Mutational analysis of a nanobody designed against a STAS/SEC14 domain-containing protein

The target is a STAS/SEC14 domain-containing protein from Hymenobacter.

Target sequence: MLPFPTTVTEAYLTQYRPDLHILILRWLRPQTMPEIQASYAQLLVLSQEYGCARWLLDGRREGPLDLAVTHWLSDFFFPEAVRALAPQRVYMAALSSPARLQQFHSDATVAPAVTRALAPEQPYHTAVFLTEAEALIWLDAQPR

Starting nanobody, numbered sequentially along the chain: EVQLVESGGGLVQAGGSLRLSCVASGIDIEFSLMAWYRQPPGNERDWVATIFLGIMFYADSVKGRFTVSRDNAKNTLYLQMNSLEPEDTATYYCWDNQSNIWGQGTLVTVSS

Structure prediction before any mutation:
Amino acid sequence: MLPFPTTVTEAYLTQYRPDLHILILRWLRPQTMPEIQASYAQLLVLSQEYGCARWLLDGRREGPLDLAVTHWLSDFFFPEAVRALAPQRVYMAALSSPARLQQFHSDATVAPAVTRALAPEQPYHTAVFLTEAEALIWLDAQPR
Amino acid sequence: EVQLVESGGGLVQAGGSLRLSCVASGIDIEFSLMAWYRQPPGNERDWVATIFLGIMFYADSVKGRFTVSRDNAKNTLYLQMNSLEPEDTATYYCWDNQSNIWGQGTLVTVSS
Repeated sequence: MLPFPTTVTEAYLTQYRPDLHILILRWLRPQTMPEIQASYAQLLVLSQEYGCARWLLDGRREGPLDLAVTHWLSDFFFPEAVRALAPQRVYMAALSSPARLQQFHSDATVAPAVTRALAPEQPYHTAVFLTEAEALIWLDAQPR
Repeated sequence: EVQLVESGGGLVQAGGSLRLSCVASGIDIEFSLMAWYRQPPGNERDWVATIFLGIMFYADSVKGRFTVSRDNAKNTLYLQMNSLEPEDTATYYCWDNQSNIWGQGTLVTVSS
């Protein structure tokens, strides 16, 4: 059995799991905007290479939610990813931390933007989880 | 199979109150992000309120008047709507993030 394709940088890890047909992106520490953009750009490159639009996004080690990042993802990157990966629908399991969830509650400026990014009207489907096991079970249930 | 069934809609005078319910089956709502949306007649569906693990968010247009809550034992999501205005007239839907399933909707009509 070939080893799983994995890239590790100081800032993030990517891994393709062919047995599950998912791509994993793990942020290993809080990221700057350029670092976030680079990690997502790499994820899209790998998605096209492996024909995989089923993503585990592990943000448990990320810093606080940022409005500019949220808008960039929802308004620019995710729509571009959907276009680039068509006709596959993009499924994202967002693995989050209690601290980031608390921010949804406490920060009125961030919550509406995050809610819009998660909205069912989006051309992609993002679901939020606190545990990797639940996220993987959910991804396994989604169409290829 | 996931099902969401809304109830509690009806005709109410401006300034009145209604409590909507959404009974879920096939999922455990305790660990799912759930939301209320509404579709005014002839318009697009608009976000109203979201709840996840006791964390609640509201659209600006309903903040202070509407309260989302849940009862995990009854697997039921609620929307308490107070100080209703004619502009709140819409079909109200509950939505489950994990399953991407909508309820059938419940009509709320607020008369002046």

All structures and effects on binding described here are predictions, not measurements.

1. N97Q has weaker predicted binding than the starting design, the initial baseline. In the binder's CDR3, Asn97 hydrogen-bonds through its backbone to target His125, bonds to the Thr126 backbone and rests against Ala127. The mutant cannot be reliably placed, perhaps because an extra methylene pushes the amide out of register with this target strand.

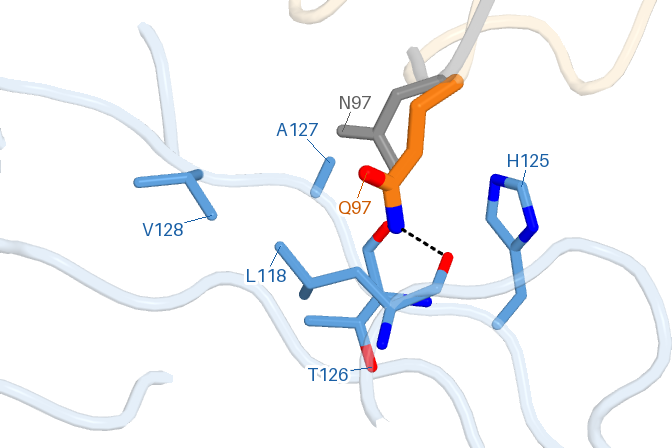
N97Q beside target His125, Thr126 and Ala127, with the old side chain gray, the new one orange and target residues blue. In every panel, a dashed line is a polar contact in that particular model; the text follows the consensus of the predictions, so the two can differ.

2. F52V is inferior to the baseline by the score. CDR2 Phe52 lies against target Leu101 and Val128, and with valine the binding mode becomes uncertain. Valine may be too short to span this hydrophobic patch.

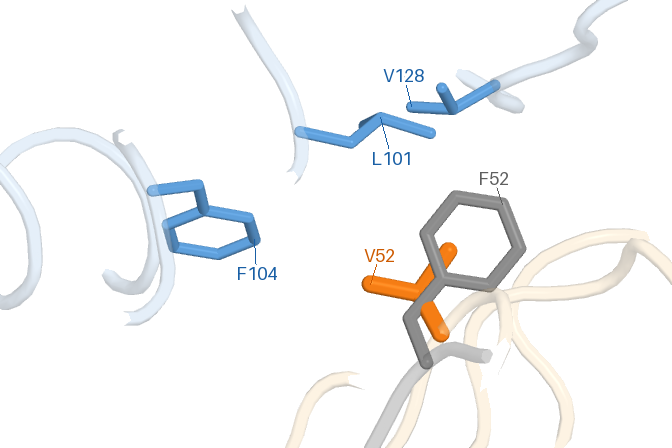
F52V with target Leu101, Phe104 and Val128.

3. M56L lowers predicted affinity. Binder Met56 only grazes target His105, so its contacts do not explain the decline or why the mutant lacks a dependable modelled position.

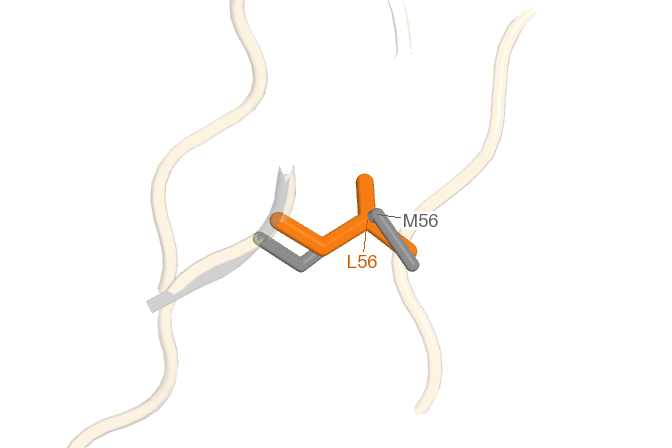
M56L, with no target residue near enough to be drawn.

4. I55T/F57W/N97M is computed to be unfavorable. In the baseline, binder Ile55 meets target Phe104 and His105, binder Phe57 meets target Phe104 and Ala111, and binder Asn97 bonds to the strand. No reliable complex emerges, and although losing the amide is a plausible cause, the three effects cannot be separated.

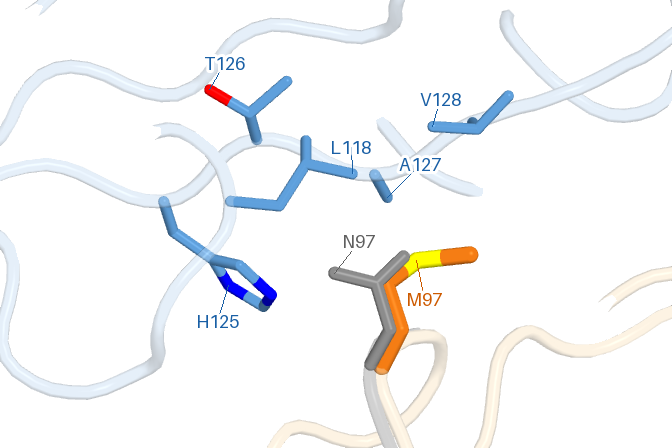
N97M overlaid on the baseline pose, near target His125, Thr126 and Ala127.

5. With G54R, predicted binding is weaker. Binder Gly54 has only marginal contact with target His105, and the mutant's placement is unresolved. CDR2 may need glycine's small size or backbone freedom here.

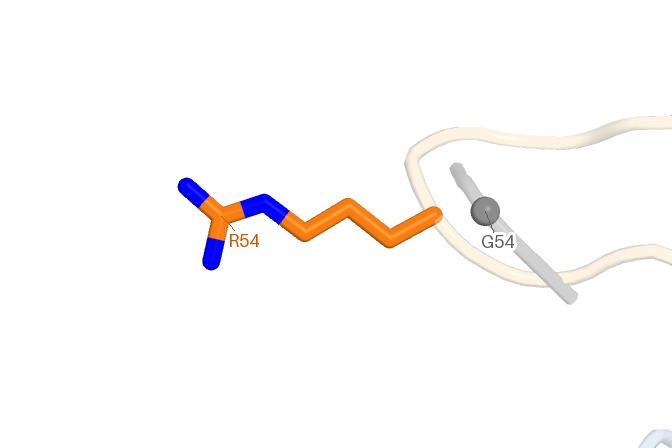
G54R, with no target residue within drawing range.

6. F52I/I55Y/M56S has much higher predicted affinity and becomes the baseline. Binder Ile52 retains target Leu101 and Val128, while binder Tyr55 keeps target His105 and exchanges Phe104 for Leu101 and Gln102. The binder's Ser56 backbone now hydrogen-bonds to target His105, and its Leu33 reaches target Val128. Tyrosine's ring and hydroxyl may suit this partly polar helical surface, but no mutation can be credited alone.

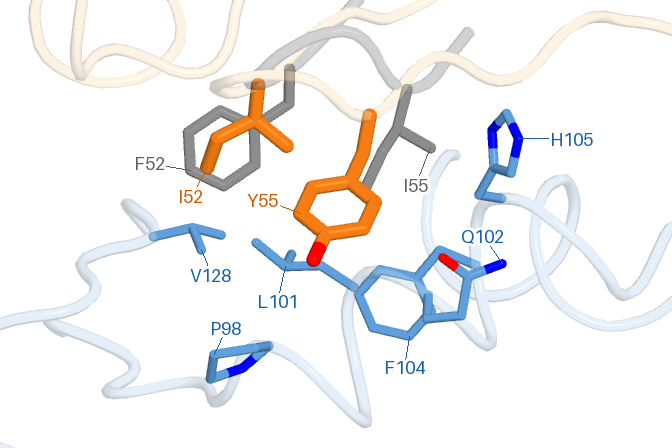
I55Y and F52I among target Leu101, Gln102, His105 and Val128.

7. S56R is far inferior by the score. The baseline's backbone bond from binder Ser56 to target His105 does not itself require serine, yet the mutant has no well-defined bound position. A long, charged side chain may be hard to accommodate here.

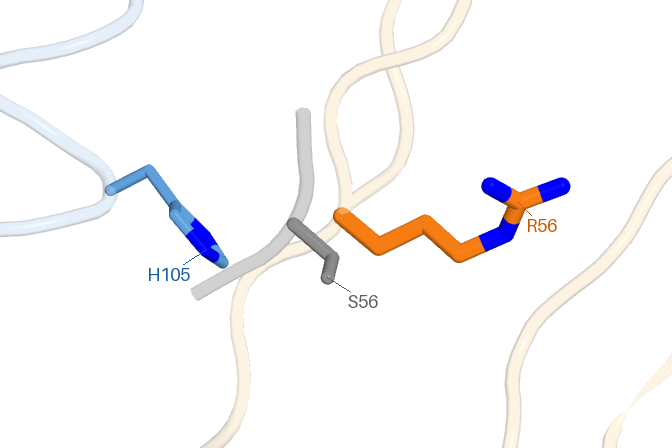
S56R next to target His105.

8. For L33D/Y55N/N100S, predicted binding is much weaker. The replaced binder residues all touch the target: Leu33 at Val128, Tyr55 at Leu101, Gln102 and His105, and Asn100 at His125. The new contacts are uncertain, but a charge beside valine and the loss of an aromatic ring could both be costly.

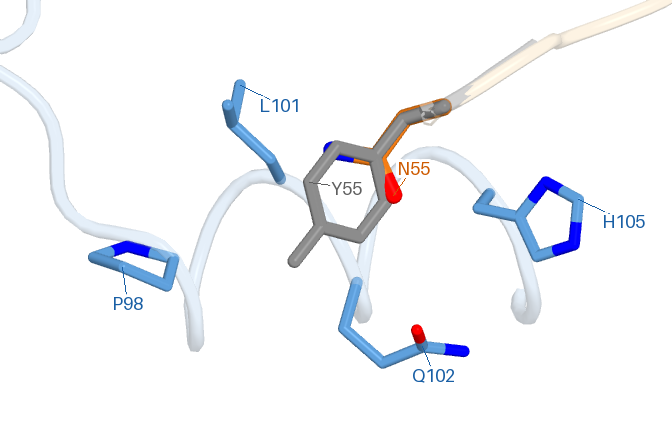
Y55N superimposed on the baseline pose, with target Leu101, Gln102 and His105.

9. L53D is computed to be favorable and is carried forward. Binder Asp53 sits against target Leu130 as leucine does, and binder Gln98 gains packing against target Trp138. A small adjustment across the interface may contribute, since the local contact does not explain a preference for aspartate.

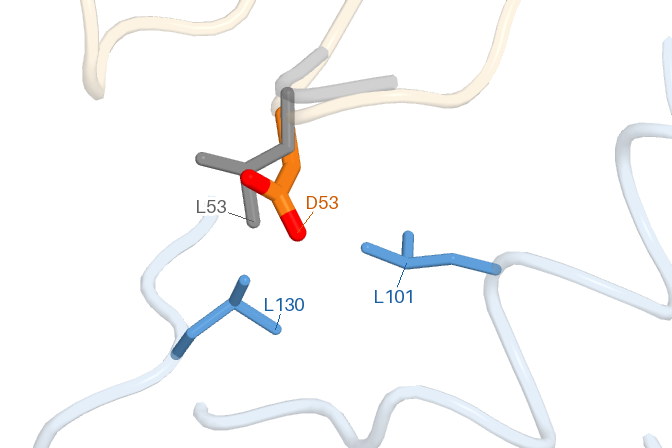
L53D with target Leu101 and Leu130.

10. F31T/F57A/Q98P is superior by the score and becomes the baseline. CDR1 Thr31 hydrogen-bonds to target Glu134, which phenylalanine only brushes. Binder Ala57 keeps target Phe104 but gives up His105 and Ala111, while binder Thr50 gains contact with Phe104. Binder Pro98 loses packing against target Phe129 and Trp138 but retains the backbone bond to Trp138. The new hydroxyl and a stiffer CDR3 may outweigh these losses, though neither is tested alone.

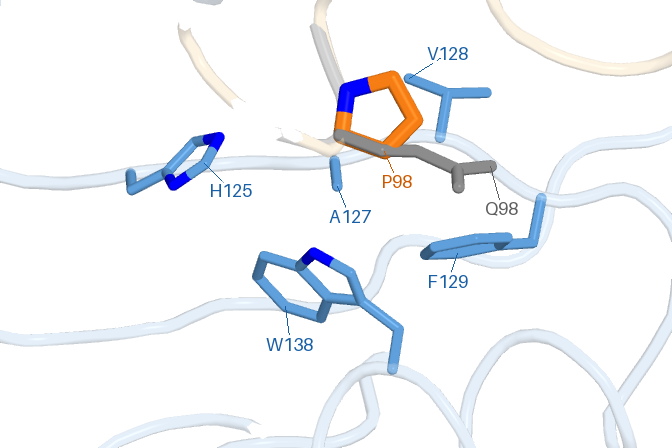
Q98P near target Ala127, Phe129 and Trp138.

11. N97L/P98Y/N100H has far lower predicted affinity, and no trustworthy complex is obtained. In this baseline, binder Asn97 bonds to the backbones of both target Thr126 and Val128, which a leucine side chain cannot do. Replacing binder Pro98 may also matter, whereas binder Asn100 by now only skims the target.

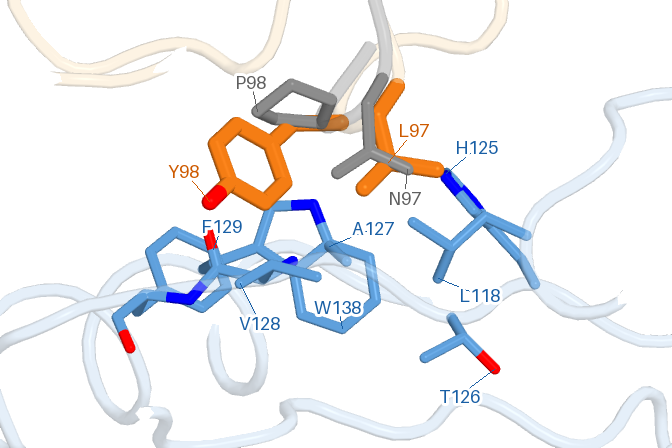
N97L and P98Y overlaid on the baseline pose, with target His125 through Phe129 and Trp138.

12. T50V/Y55N/S56T is computed to be strongly unfavorable. Binder Val50 loses target Phe104 and only grazes Thr115, while binder Asn55 keeps target Leu101 alone. Binder Thr56 adds a hydrogen bond to target His105 and binder Asn100 settles against target His125, but these gains apparently cannot offset the lost packing.

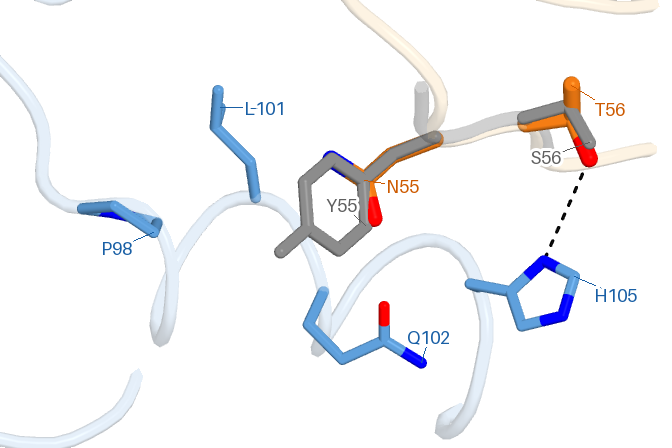
Y55N and S56T beside target Leu101, Gln102 and His105.

13. Predicted binding of N97P/S99R/N100F is much weaker, and its placement is uncertain. Binder Ser99 and Asn100 make only glancing contacts in the baseline, including with target His125. Proline at binder position 97 lacks both the side-chain amide and a backbone NH, making lost strand bonding a likely but unisolated cause.

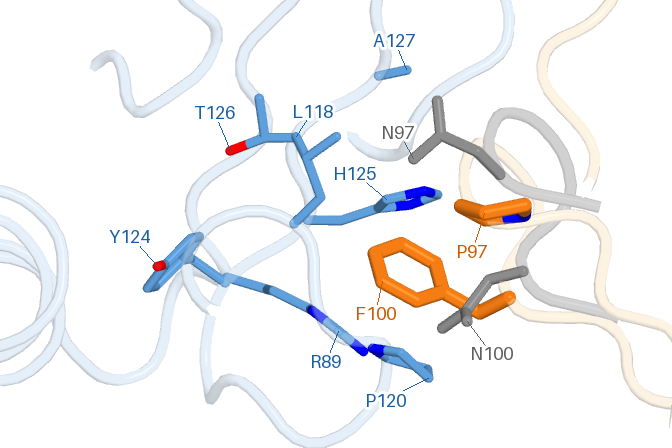
N97P and N100F superimposed on the baseline pose, near target Arg89, Pro120, His125 and Thr126.

14. Y55L/A57K/P98M is far inferior by the score. Binder Leu55 loses target Gln102, although binder Lys57 adds target His105 and Ala111, and binder Met98 adds target Phe129. The nanobody shifts and its Trp47 loses target Ala111, suggesting that the added contacts come at the expense of overall fit.

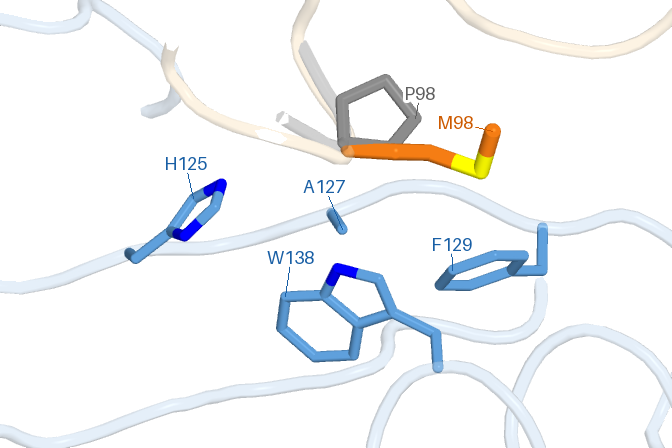
P98M with target Phe129 and Trp138.

15. W95V sharply lowers predicted affinity. Binder Trp95 lies against target Pro120, a pairing of aromatic and proline rings common in proteins. Valine probably offers too little reach and surface, and the mutant cannot be positioned with confidence.

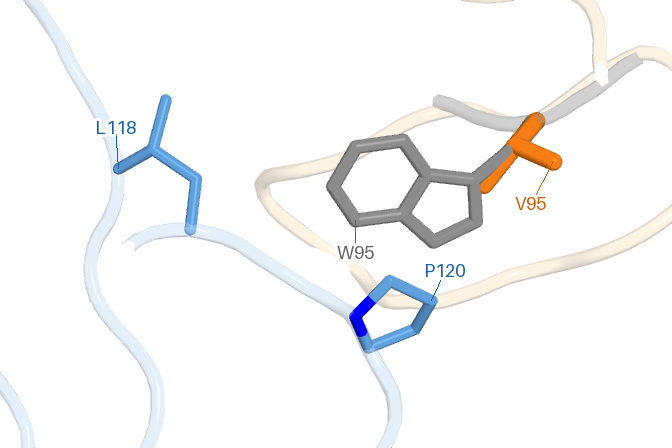
W95V overlaid on the baseline pose, beside target Leu118 and Pro120.

16. P98D is computed to be highly unfavorable. Binder Asp98 keeps the backbone bond to target Trp138 and adds packing there and at Phe129. However, binder Leu33 loses target Val128, and binder Asn97 loses both target Ala127 and its bond to the Val128 backbone. Aspartate appears to disturb its neighbor's hold on the strand.

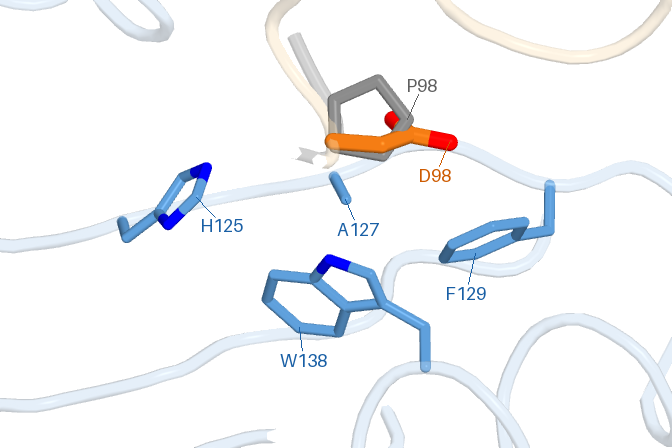
P98D among target Ala127, Phe129 and Trp138.

17. With Y55M/S56H/W95L, predicted binding is weaker. Binder Met55 and Leu95 keep their predecessors' partners, and binder His56 adds packing to its backbone bond with target His105. Binder Ile52 also gains target Leu130, while binder Pro98 gains target Phe129 and a backbone bond to His125. These contacts do not account for the decline.

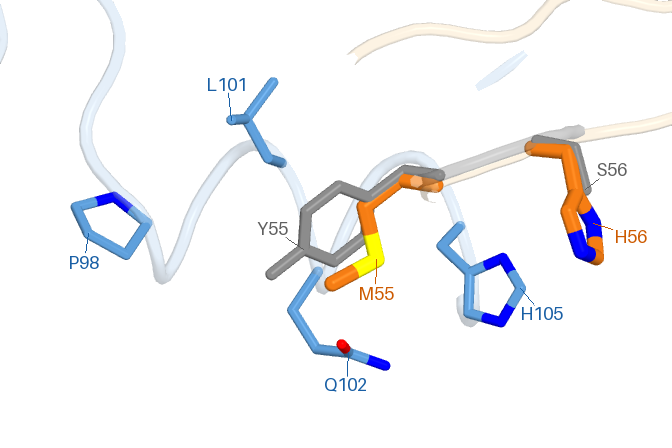
Y55M and S56H with target Leu101, Gln102 and His105.

The best design is mutant 10, which carries F31T/F52I/L53D/I55Y/M56S/F57A/Q98P. Its predicted binding is much stronger than that of the starting nanobody, and its interface is modelled with confidence.

Final sequence: EVQLVESGGGLVQAGGSLRLSCVASGIDIETSLMAWYRQPPGNERDWVATIIDGYSAYADSVKGRFTVSRDNAKNTLYLQMNSLEPEDTATYYCWDNPSNIWGQGTLVTVSS

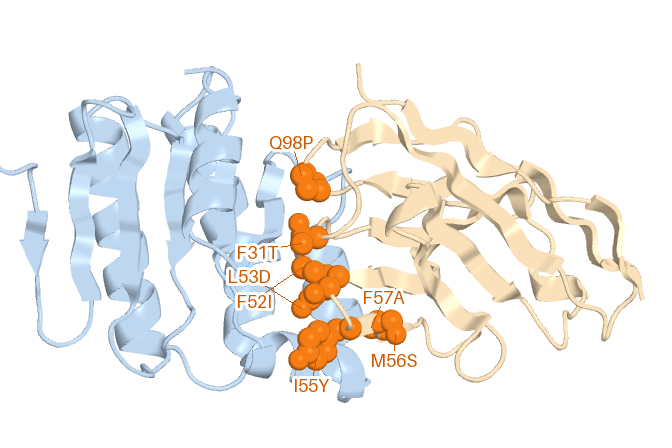
The final complex, with the target pale blue, the binder pale orange and side chains that differ from the start as orange spheres.

The predictions favor a binder that hydrogen-bonds to the target strand from His125 to Val128 and covers the nonpolar surfaces nearby. In CDR3, this means the short amide of Asn97 along the strand, with Pro98 bonding through its backbone to target Trp138. Large aromatic residues serve elsewhere: binder Trp95 and Trp102 against target Pro120, and binder Trp47 against target Ala111, Pro112 and Thr115.

In CDR1 and CDR2, the favored combination places hydrophobic Leu33 and Ile52 on target Val128, aromatic Tyr55 across target Leu101, Gln102 and His105, and polar Thr31 at target Glu134. The binder's small Thr50 and Ala57 meet target Phe104, and its Ser56 bonds to target His105. Several of these choices are supported only as groups, whereas the preference for binder Asp53 over leucine is isolated.

The predictions argue against lengthening binder Asn97 or removing its amide, shrinking positions 52 or 95 to valine, placing arginine at 54 or 56, and placing leucine at 56 or aspartate at 98. Every mutant that replaces binder Tyr55 is also inferior by the score, though always with other mutations present. Added contacts alone do not ensure higher predicted affinity, particularly when existing contacts with the target's strand or helices are lost.